The target is a GIY-YIG nuclease family protein from Escherichia coli, or possibly a single domain of it. The binding site combines a helix, the loops around it and nearby strands, and the starting design is a 65-residue minibinder. Every structure and every change in binding described here is computed, with nothing measured at the bench.

Target sequence: MKQQYLYLVYAVNRHTGNNAIKLGFTTNPSQRLQQLCKRNKHWQYSAMAVFKHPTKNYVKDDEQRIHEHFKRDRISSSYSFSESPTEHYNSYIDVDIFNTLIKLGYEWVNAPIQQQVPQSAMFEWC

Starting binder: QNYKNAKATPTGFKDGDIRRYILQYEEDDKTRWKAVRAVQIDQSADGKWIKLRFEDGEEVWAELQ

Predicted complex (target, then binder):
């Protein structure tokens, strides 16, 4: 089974400037960031952090547990994602999610996997 | 709390003067990580060290990454 990772990405709404964070999982963090950057017309994403569990390859259940735990911190519908921002949160809780992952035994992966973000790219999709 | 050999990586959004940091430090011969919201309140002359004030008022010198 391929190694699964949890990730946090920062998001800025291109229409409103509102901040959010997104929690997800993937087997390929670099590819996922590229997909997010290419496919989303309303949010600009950048990767903040990728997390690996030292003894588990399957982390989807932990992702679901974290989403349920932080359910009250989900952002309300934005016009850009209308009815389905279920994985996007108020950016103020990024620290709380990070610390929860550390408590669950995840390790922050220090290798850069984010889309490169030159200063001029702040106004583009990733 | 004493954050021995602390290293700070700035990350995430800025909110006025408040920034997010991933703090790496040594405790009981183990490397620990903690995410904090903090304001930078001082810096060393060579720029390699910053002094951070956490939300709870704790102040820590950390090596800027």
């Amino acid at each position: 089974m391929k190694q699964q990772y949890l990730y946090l990405v920062y998001a800025v709404n291109r229409h409103t400037g509102n901040n959010a964070i997104k929690l997800g999982f993937t087997t390929n963090p670099s590819q996922r960031l590229q997909q997010l950057c290419k496919r989303n017309k309303h949010w600009q994403y950048s990767a903040m952090a990728v997390f690996k569990h030292p003894t588990k390859n399957y982390v989807k259940d932990d992702e679901q547990r974290i989403h349920e735990h932080f359910k009250r911190d989900r952002i309300s519908s934005s016009y850009s994602f209308s009815e389905s921002p279920t994985e996007h949160y108020n950016s103020y809780i990024d620290v709380d999610i990070f610390n929860t992952l550390i408590k669950l035994g995840y390790e922050w992966v220090n290798a850069p996997i984010q889309q490169q973000v030159p200063q001029s790219a702040m106004f583009e999709w990733c | 709390q004493n954050y021995k050999n602390a290293k700070a990586t700035p990350t995430g959004f800025k909110d006025g003067d408040i920034r997010r940091y991933i703090l790496q430090y040594e405790e009981d011969d183990k490397t620990r990580w903690k995410a904090v919201r903090a304001v930078q309140i001082d810096q060393s002359a060579d720029g390699k060290w910053i002094k951070l004030r956490f939300e709870d008022g704790e102040e820590v010198w950390a090596e800027l990454q």

Each variant is built on the best design so far, called the parent, and compared with it.

In the binder's first strand, Thr9 rests against the target's Trp108. Does T9Y leave binding intact? Yes, predicted binding is essentially untouched. The binder shifts, but the tyrosine meets the same tryptophan, so the larger ring seems to add little. The parent stays.

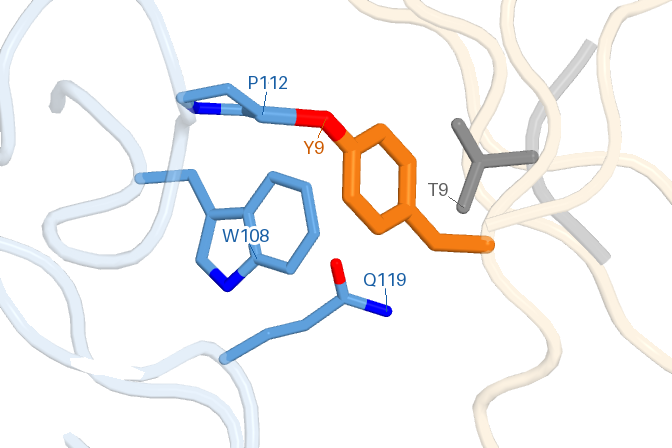
T9Y near the target's Trp108, with the old side chain in gray, the new one in orange and target residues in blue. Only one of the repeated predictions is pictured each time, with dashes for its possible hydrogen bonds; the text follows the consensus of the predictions, so the two can differ.

The binder's Thr11 sits in a loop with no lasting hold on the target. Is T11Q a better binder, a worse one or an equivalent? Equivalent, in the prediction. Glutamine reaches the target's Tyr10, and the binder's Arg37 now leans on Tyr92, but these additions are apparently too little to displace the parent.

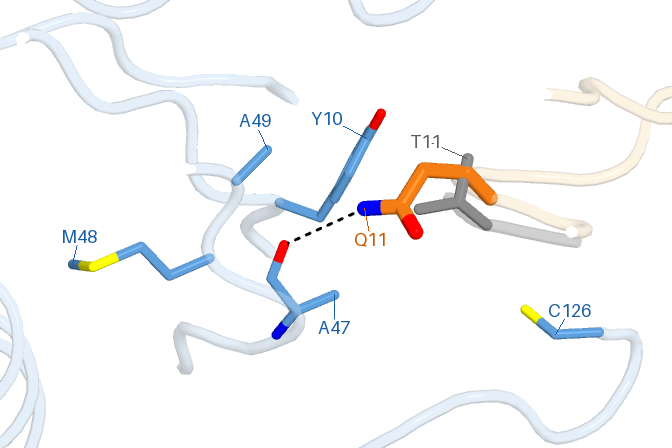
T11Q with the target's Tyr10, Met48 and their neighbors.

T9G/T11M changes both threonines, the one against Trp108 and the unengaged one in the loop. Would it outcompete the parent? Yes, it is plainly predicted to. The binder repositions, with Gly9 just grazing the target's Phe123 and Met11 lying against Tyr10. A flexible glycine may help the oily methionine settle, though neither mutation can be credited alone. This variant becomes the parent.

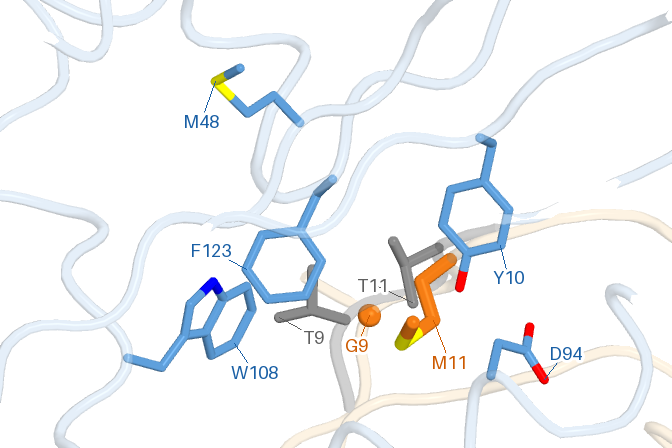
T9G/T11M with the target's Tyr10, Trp108 and Phe123.

From the binder's third strand, Arg37 hydrogen bonds to the backbone of the target's Tyr92, packs against Tyr92 and Val95, and forms a salt bridge with Asp96. Should we keep R37Y or cut it? Cut it, as predicted binding is far worse. No reliable bound arrangement emerges. Tyrosine has neither the charge nor the flexible reach that arginine seems to need here.

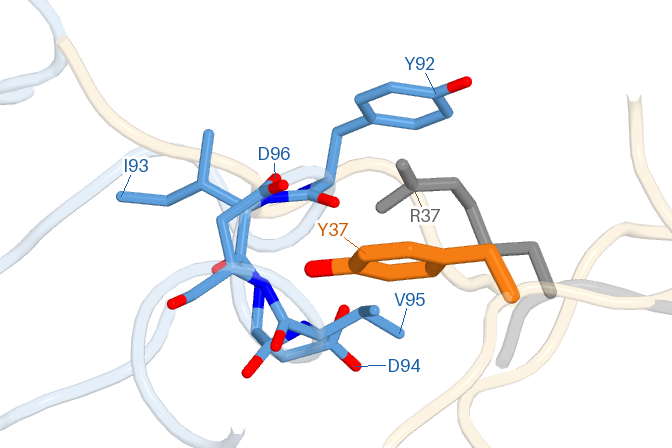
R37Y laid onto the parent's pose, beside the target's Tyr92, Val95 and Asp96.

On the same strand, the binder's Ala35 nestles against the target's Val95 and Phe98 and makes a hydrogen bond involving the backbone with Asn99. Does A35G tighten or loosen binding? It loosens it, by the look of the model. Glycine only brushes Val95, the binder moves, and its Trp33 takes over the bond to Asn99. Binder residues Phe13, Arg20 and Arg37 each lose a contact, suggesting that one methyl group helps seat the whole interface.

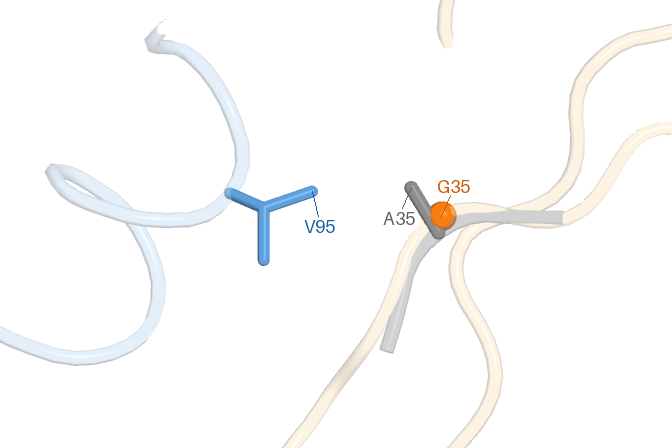
A35G near the target's Val95, with the old binder laid onto the new pose.

A35Q puts a longer, polar side chain in that alanine's place against Val95 and Phe98. Does binding survive? No, it is predicted to be severely impaired. The complex cannot be modelled with confidence, probably because glutamine crowds a tight spot and brings an amide to a nonpolar surface.

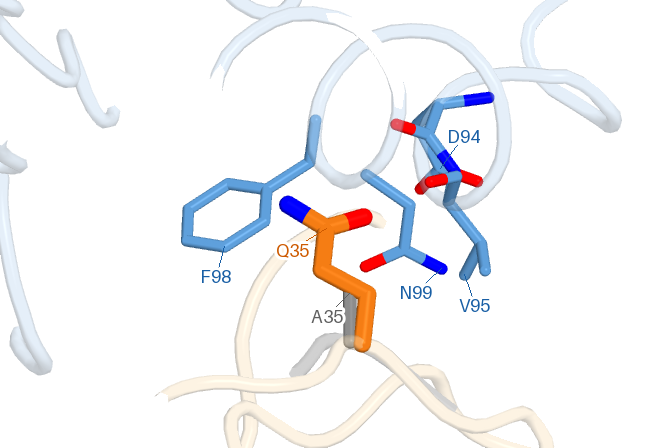
A35Q laid onto the parent's pose, with the target's Val95, Phe98 and Asn99.

A35L enlarges the same alanine while keeping it nonpolar. Better, worse or equivalent? It is a worse binder in the prediction, though less so than the glutamine variant. Leucine keeps Val95, Phe98 and Asn99 and adds the target's Trp125. But the binder shifts, its Arg20 leaves Val95 and its Arg37 loses Asp96. The chemistry probably suits the site while the size does not, and Ala35 stays.

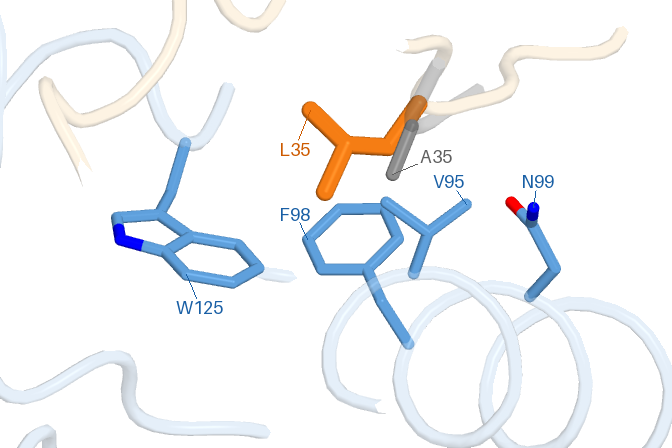
A35L with the target's Val95, Phe98, Asn99 and Trp125.

R37Q swaps the arginine that engages Tyr92, Val95 and Asp96 for a neutral hydrogen bond donor. Would it beat the parent? No, it is expected to lose by a wide margin. The model finds no convincing placement. Polarity alone seems insufficient, since glutamine is shorter and cannot form the salt bridge.

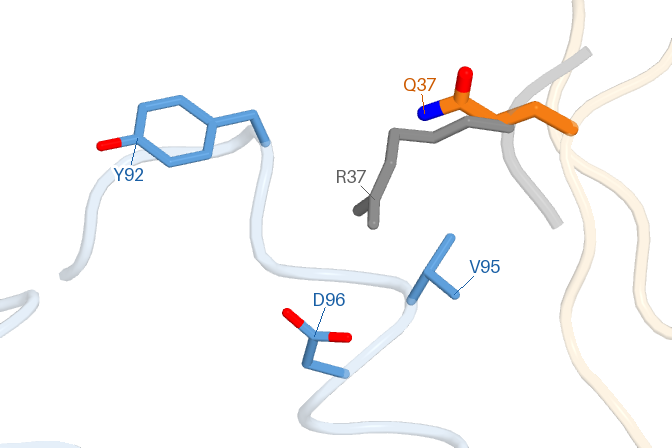
R37Q with the target's Tyr92, Val95 and Asp96.

The binder's Ile22, on its second strand, touches the target's Phe98 and Trp108, while Ala35 meets Val95, Phe98 and Asn99. What is the call on I22V/A35G? Cut it, because computed binding falls steeply. No dependable pose remains. A35G alone was less damaging, so trimming a second side chain against Phe98 probably compounds the loss of packing.

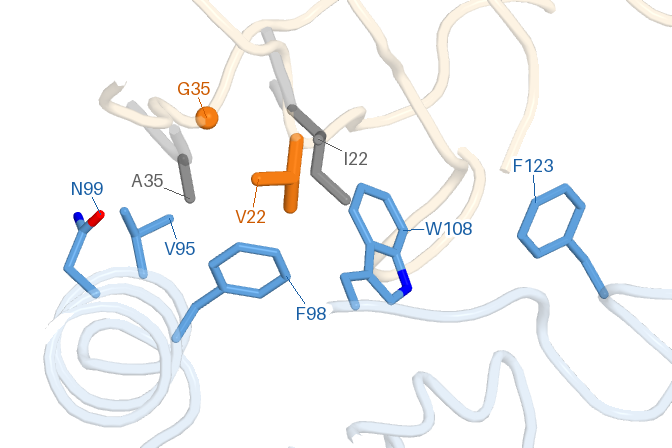
I22V/A35G with the target's Val95, Phe98 and Trp108.

G12V/R37F changes a binder loop glycine that skims the target's Tyr10, Asp94 and Trp125, along with the arginine paired with Asp96. Is binding tightened or loosened? Greatly loosened, the prediction says, with no trustworthy complex. Losing the arginine could be enough, as in the other position 37 variants, so valine's own effect is unknown.

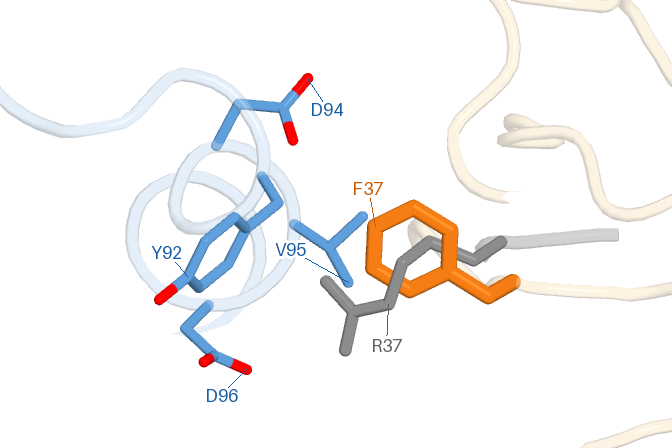
R37F with the target's Tyr92, Val95 and Asp96.

Gln24, on the binder's second strand, makes no consistent contact with the target. Does Q24E leave binding intact? Yes, and it is predicted to improve it. Glutamate makes no consistent contact either. Elsewhere, the binder's Trp33 gains the target's Glu107 and its Phe13 loses the target's Val12. These contacts do not explain the gain, but Q24E joins the parent.

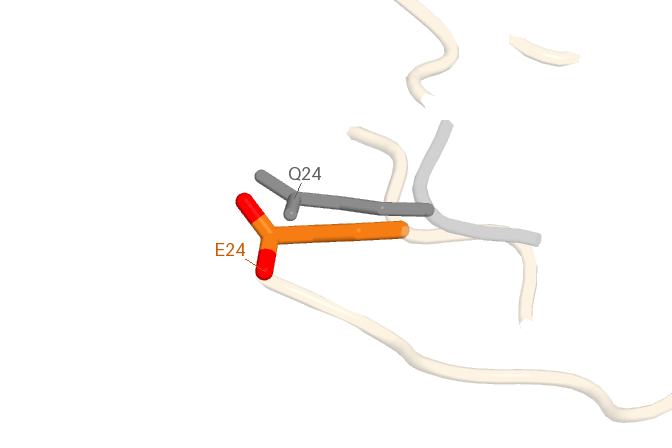
Q24E, with no target residue close enough to be drawn.

I22K places a charge where the binder's isoleucine packs against Phe98 and Trp108. How does it rate against the parent? It is a much worse binder in the model. Lysine keeps Trp108 but trades Phe98 for the target's Cys126 as the binder moves. New contacts, including a salt bridge from the binder's Arg19 to the target's Glu124, do not compensate. The aromatic patch likely needs a nonpolar partner.

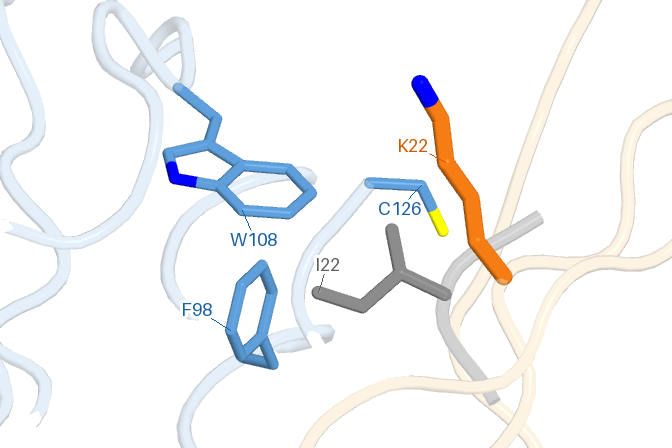
I22K with the target's Phe98, Trp108 and Cys126.

Arg20, also on the binder's second strand, lies against the target's Asp94 and Val95 and forms a salt bridge with the aspartate. Would R20K outcompete the parent? Yes, and the predicted margin is large. Lysine preserves those contacts and adds a hydrogen bond to the backbone of the target's Ser91. The binder resettles, its Met11 gaining Val95 and Phe123 and its Gly12 forming a backbone hydrogen bond with Tyr10. A slimmer positive tip may let the neighboring loop fit more closely. This is the new parent.

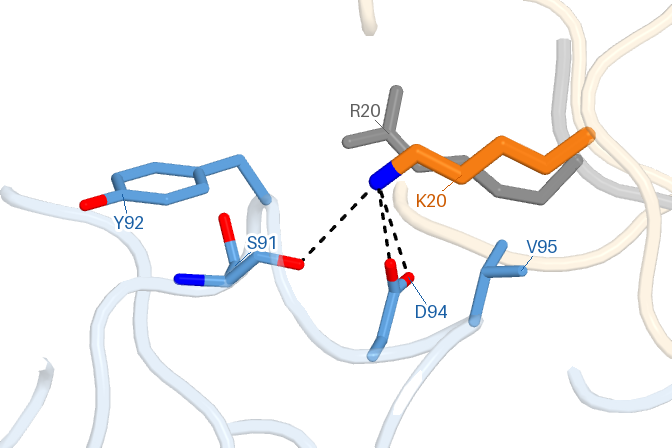
R20K with the target's Ser91, Asp94 and Val95.

The binder's Ile22 now touches the target's Phe123 as well as Phe98 and Trp108. Keep or cut I22V on its own? Cut, since modelled binding worsens. Valine holds Phe98 and Trp108 but misses Phe123. As the binder shifts, its Phe13 picks up that ring, while its Met11 loses both Phe123 and Val95. Isoleucine's extra carbon seems to hold this hydrophobic cluster together.

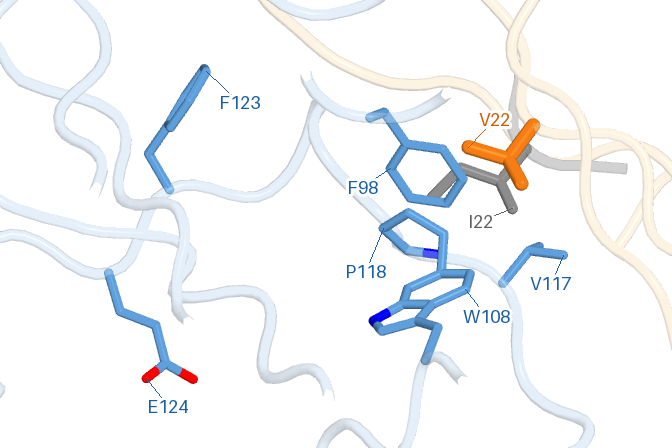
I22V with the target's Phe98, Trp108 and Phe123.

Val36, in the binder's third strand, makes only glancing contact with the target's Val95. Does V36P tighten or loosen binding? It is predicted to loosen it drastically, leaving no credible pose. So light a contact hardly accounts for that. More likely proline, which lacks a backbone NH, distorts the strand carrying Ala35 and Arg37.

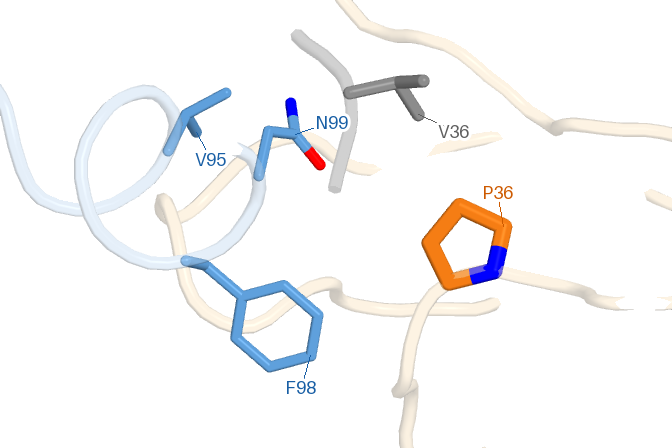
V36P laid onto the parent's pose, near the target's Val95, Phe98 and Asn99.

Earlier in that strand, the binder's Trp33 covers the target's Phe98, Ile102, Glu107 and Trp108, and Lys34 just reaches Asn99. Does W33L/K34Y leave binding intact? No, it badly impairs predicted binding. Leucine keeps all but Glu107, and tyrosine packs against Asn99. However, the binder moves, its Gly12 loses the bond to Tyr10, and its Phe13 leaves the target's Val12 and Asn19. The broad tryptophan ring may be missed, but the two mutations cannot be separated.

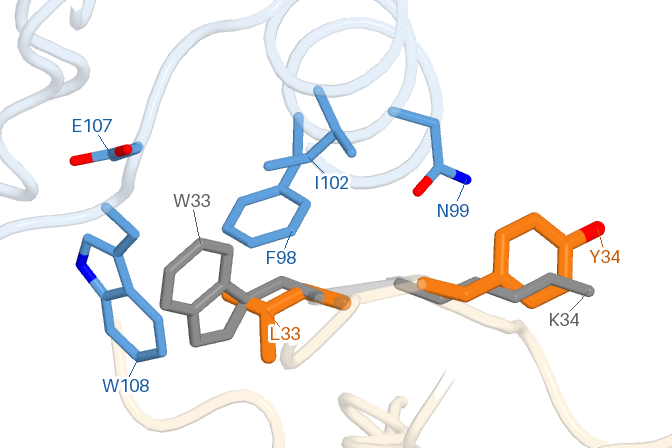
W33L/K34Y with the target's Phe98, Asn99, Ile102, Glu107 and Trp108.

K20L/I22Q replaces the binder lysine that engages Ser91, Asp94 and Val95 and the isoleucine among Phe98, Trp108 and Phe123. Better binder, worse or equivalent? Far worse, by the computation, which cannot place it reliably. Leucine cannot pair with an aspartate, and glutamine brings polarity into an aromatic cluster, so either could be responsible.

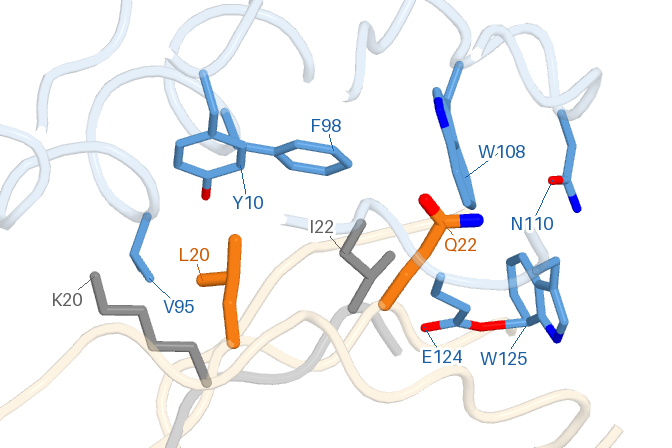
K20L/I22Q laid onto the parent's pose, with the target's Val95, Phe98 and Trp108.

In the current parent, the binder's Glu24 rests on the target's Trp125. Would E24Y win the competition for the target? No, it is predicted to lose. Tyrosine lies against the target's Trp108 and Ile113 instead, and in the shifted complex the binder's Ile22 loses Phe123 and its Trp33 loses Ile102. The ring seems to find its contacts at the expense of existing packing.

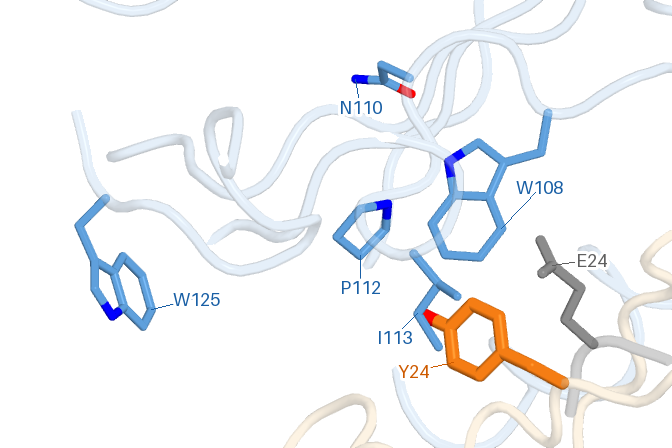
E24Y with the target's Trp108, Ile113 and Trp125.

The binder's Met11 now touches the target's Asp94, Val95, Phe98 and Phe123, and Ile22 sits against Phe98, Trp108 and Phe123. What is the verdict on M11F/I22V? Cut it, as predicted binding drops sharply. Both new residues miss Phe123, the binder shifts, and its Gly12 loses the bond to Tyr10. I22V alone cost less, suggesting that a rigid ring fits here less well than pliable methionine, at least alongside valine.

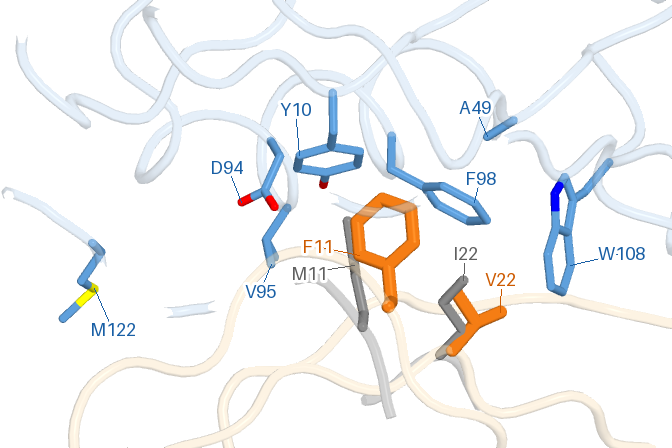
M11F/I22V with the target's Asp94, Val95, Phe98 and Trp108.

The best design overall is T9G/T11M/R20K/Q24E. It is predicted to bind far better than the starting design, with a confidently modelled interface.

Final binder: QNYKNAKAGPMGFKDGDIRKYILEYEEDDKTRWKAVRAVQIDQSADGKWIKLRFEDGEEVWAELQ

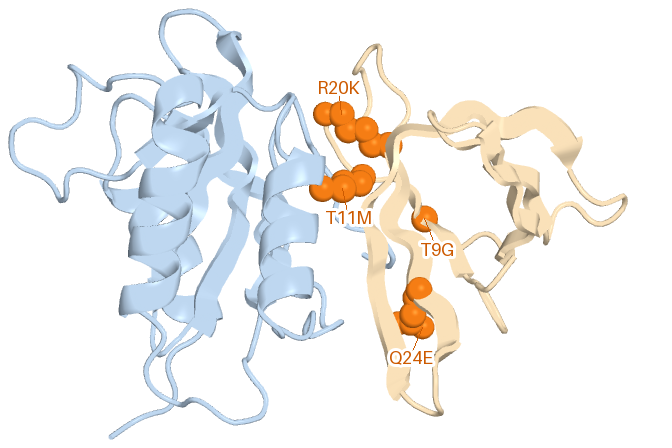
The final complex, with the target in pale blue, the binder in pale orange and the side chains that differ from the start as orange spheres.

The predictions favor a snug hydrophobic center over the target's Val95, Phe98, Trp108 and Phe123. On the binder, that means flexible methionine at 11, isoleucine at 22 and small alanine at 35, with tryptophan at 33 extending toward Ile102. Beside this center they favor two positive charges, Lys20 for the target's Asp94 and the Ser91 backbone, and Arg37 for Asp96 and the Tyr92 backbone. The binder's Pro10 and Gly12 add backbone hydrogen bonds to the target's Glu124 and Met122, and its Phe13 packs around Tyr10 and Asn19. Glycine at 9 comes with the methionine, and glutamate is preferred at 24 for unclear reasons.

The predictions argue against removing either positive charge, shrinking position 22 or making it polar, resizing position 35, placing tyrosine at 24 and putting proline in the third strand. Against this target, a new contact appears to be worth little if making it dislodges those already in place.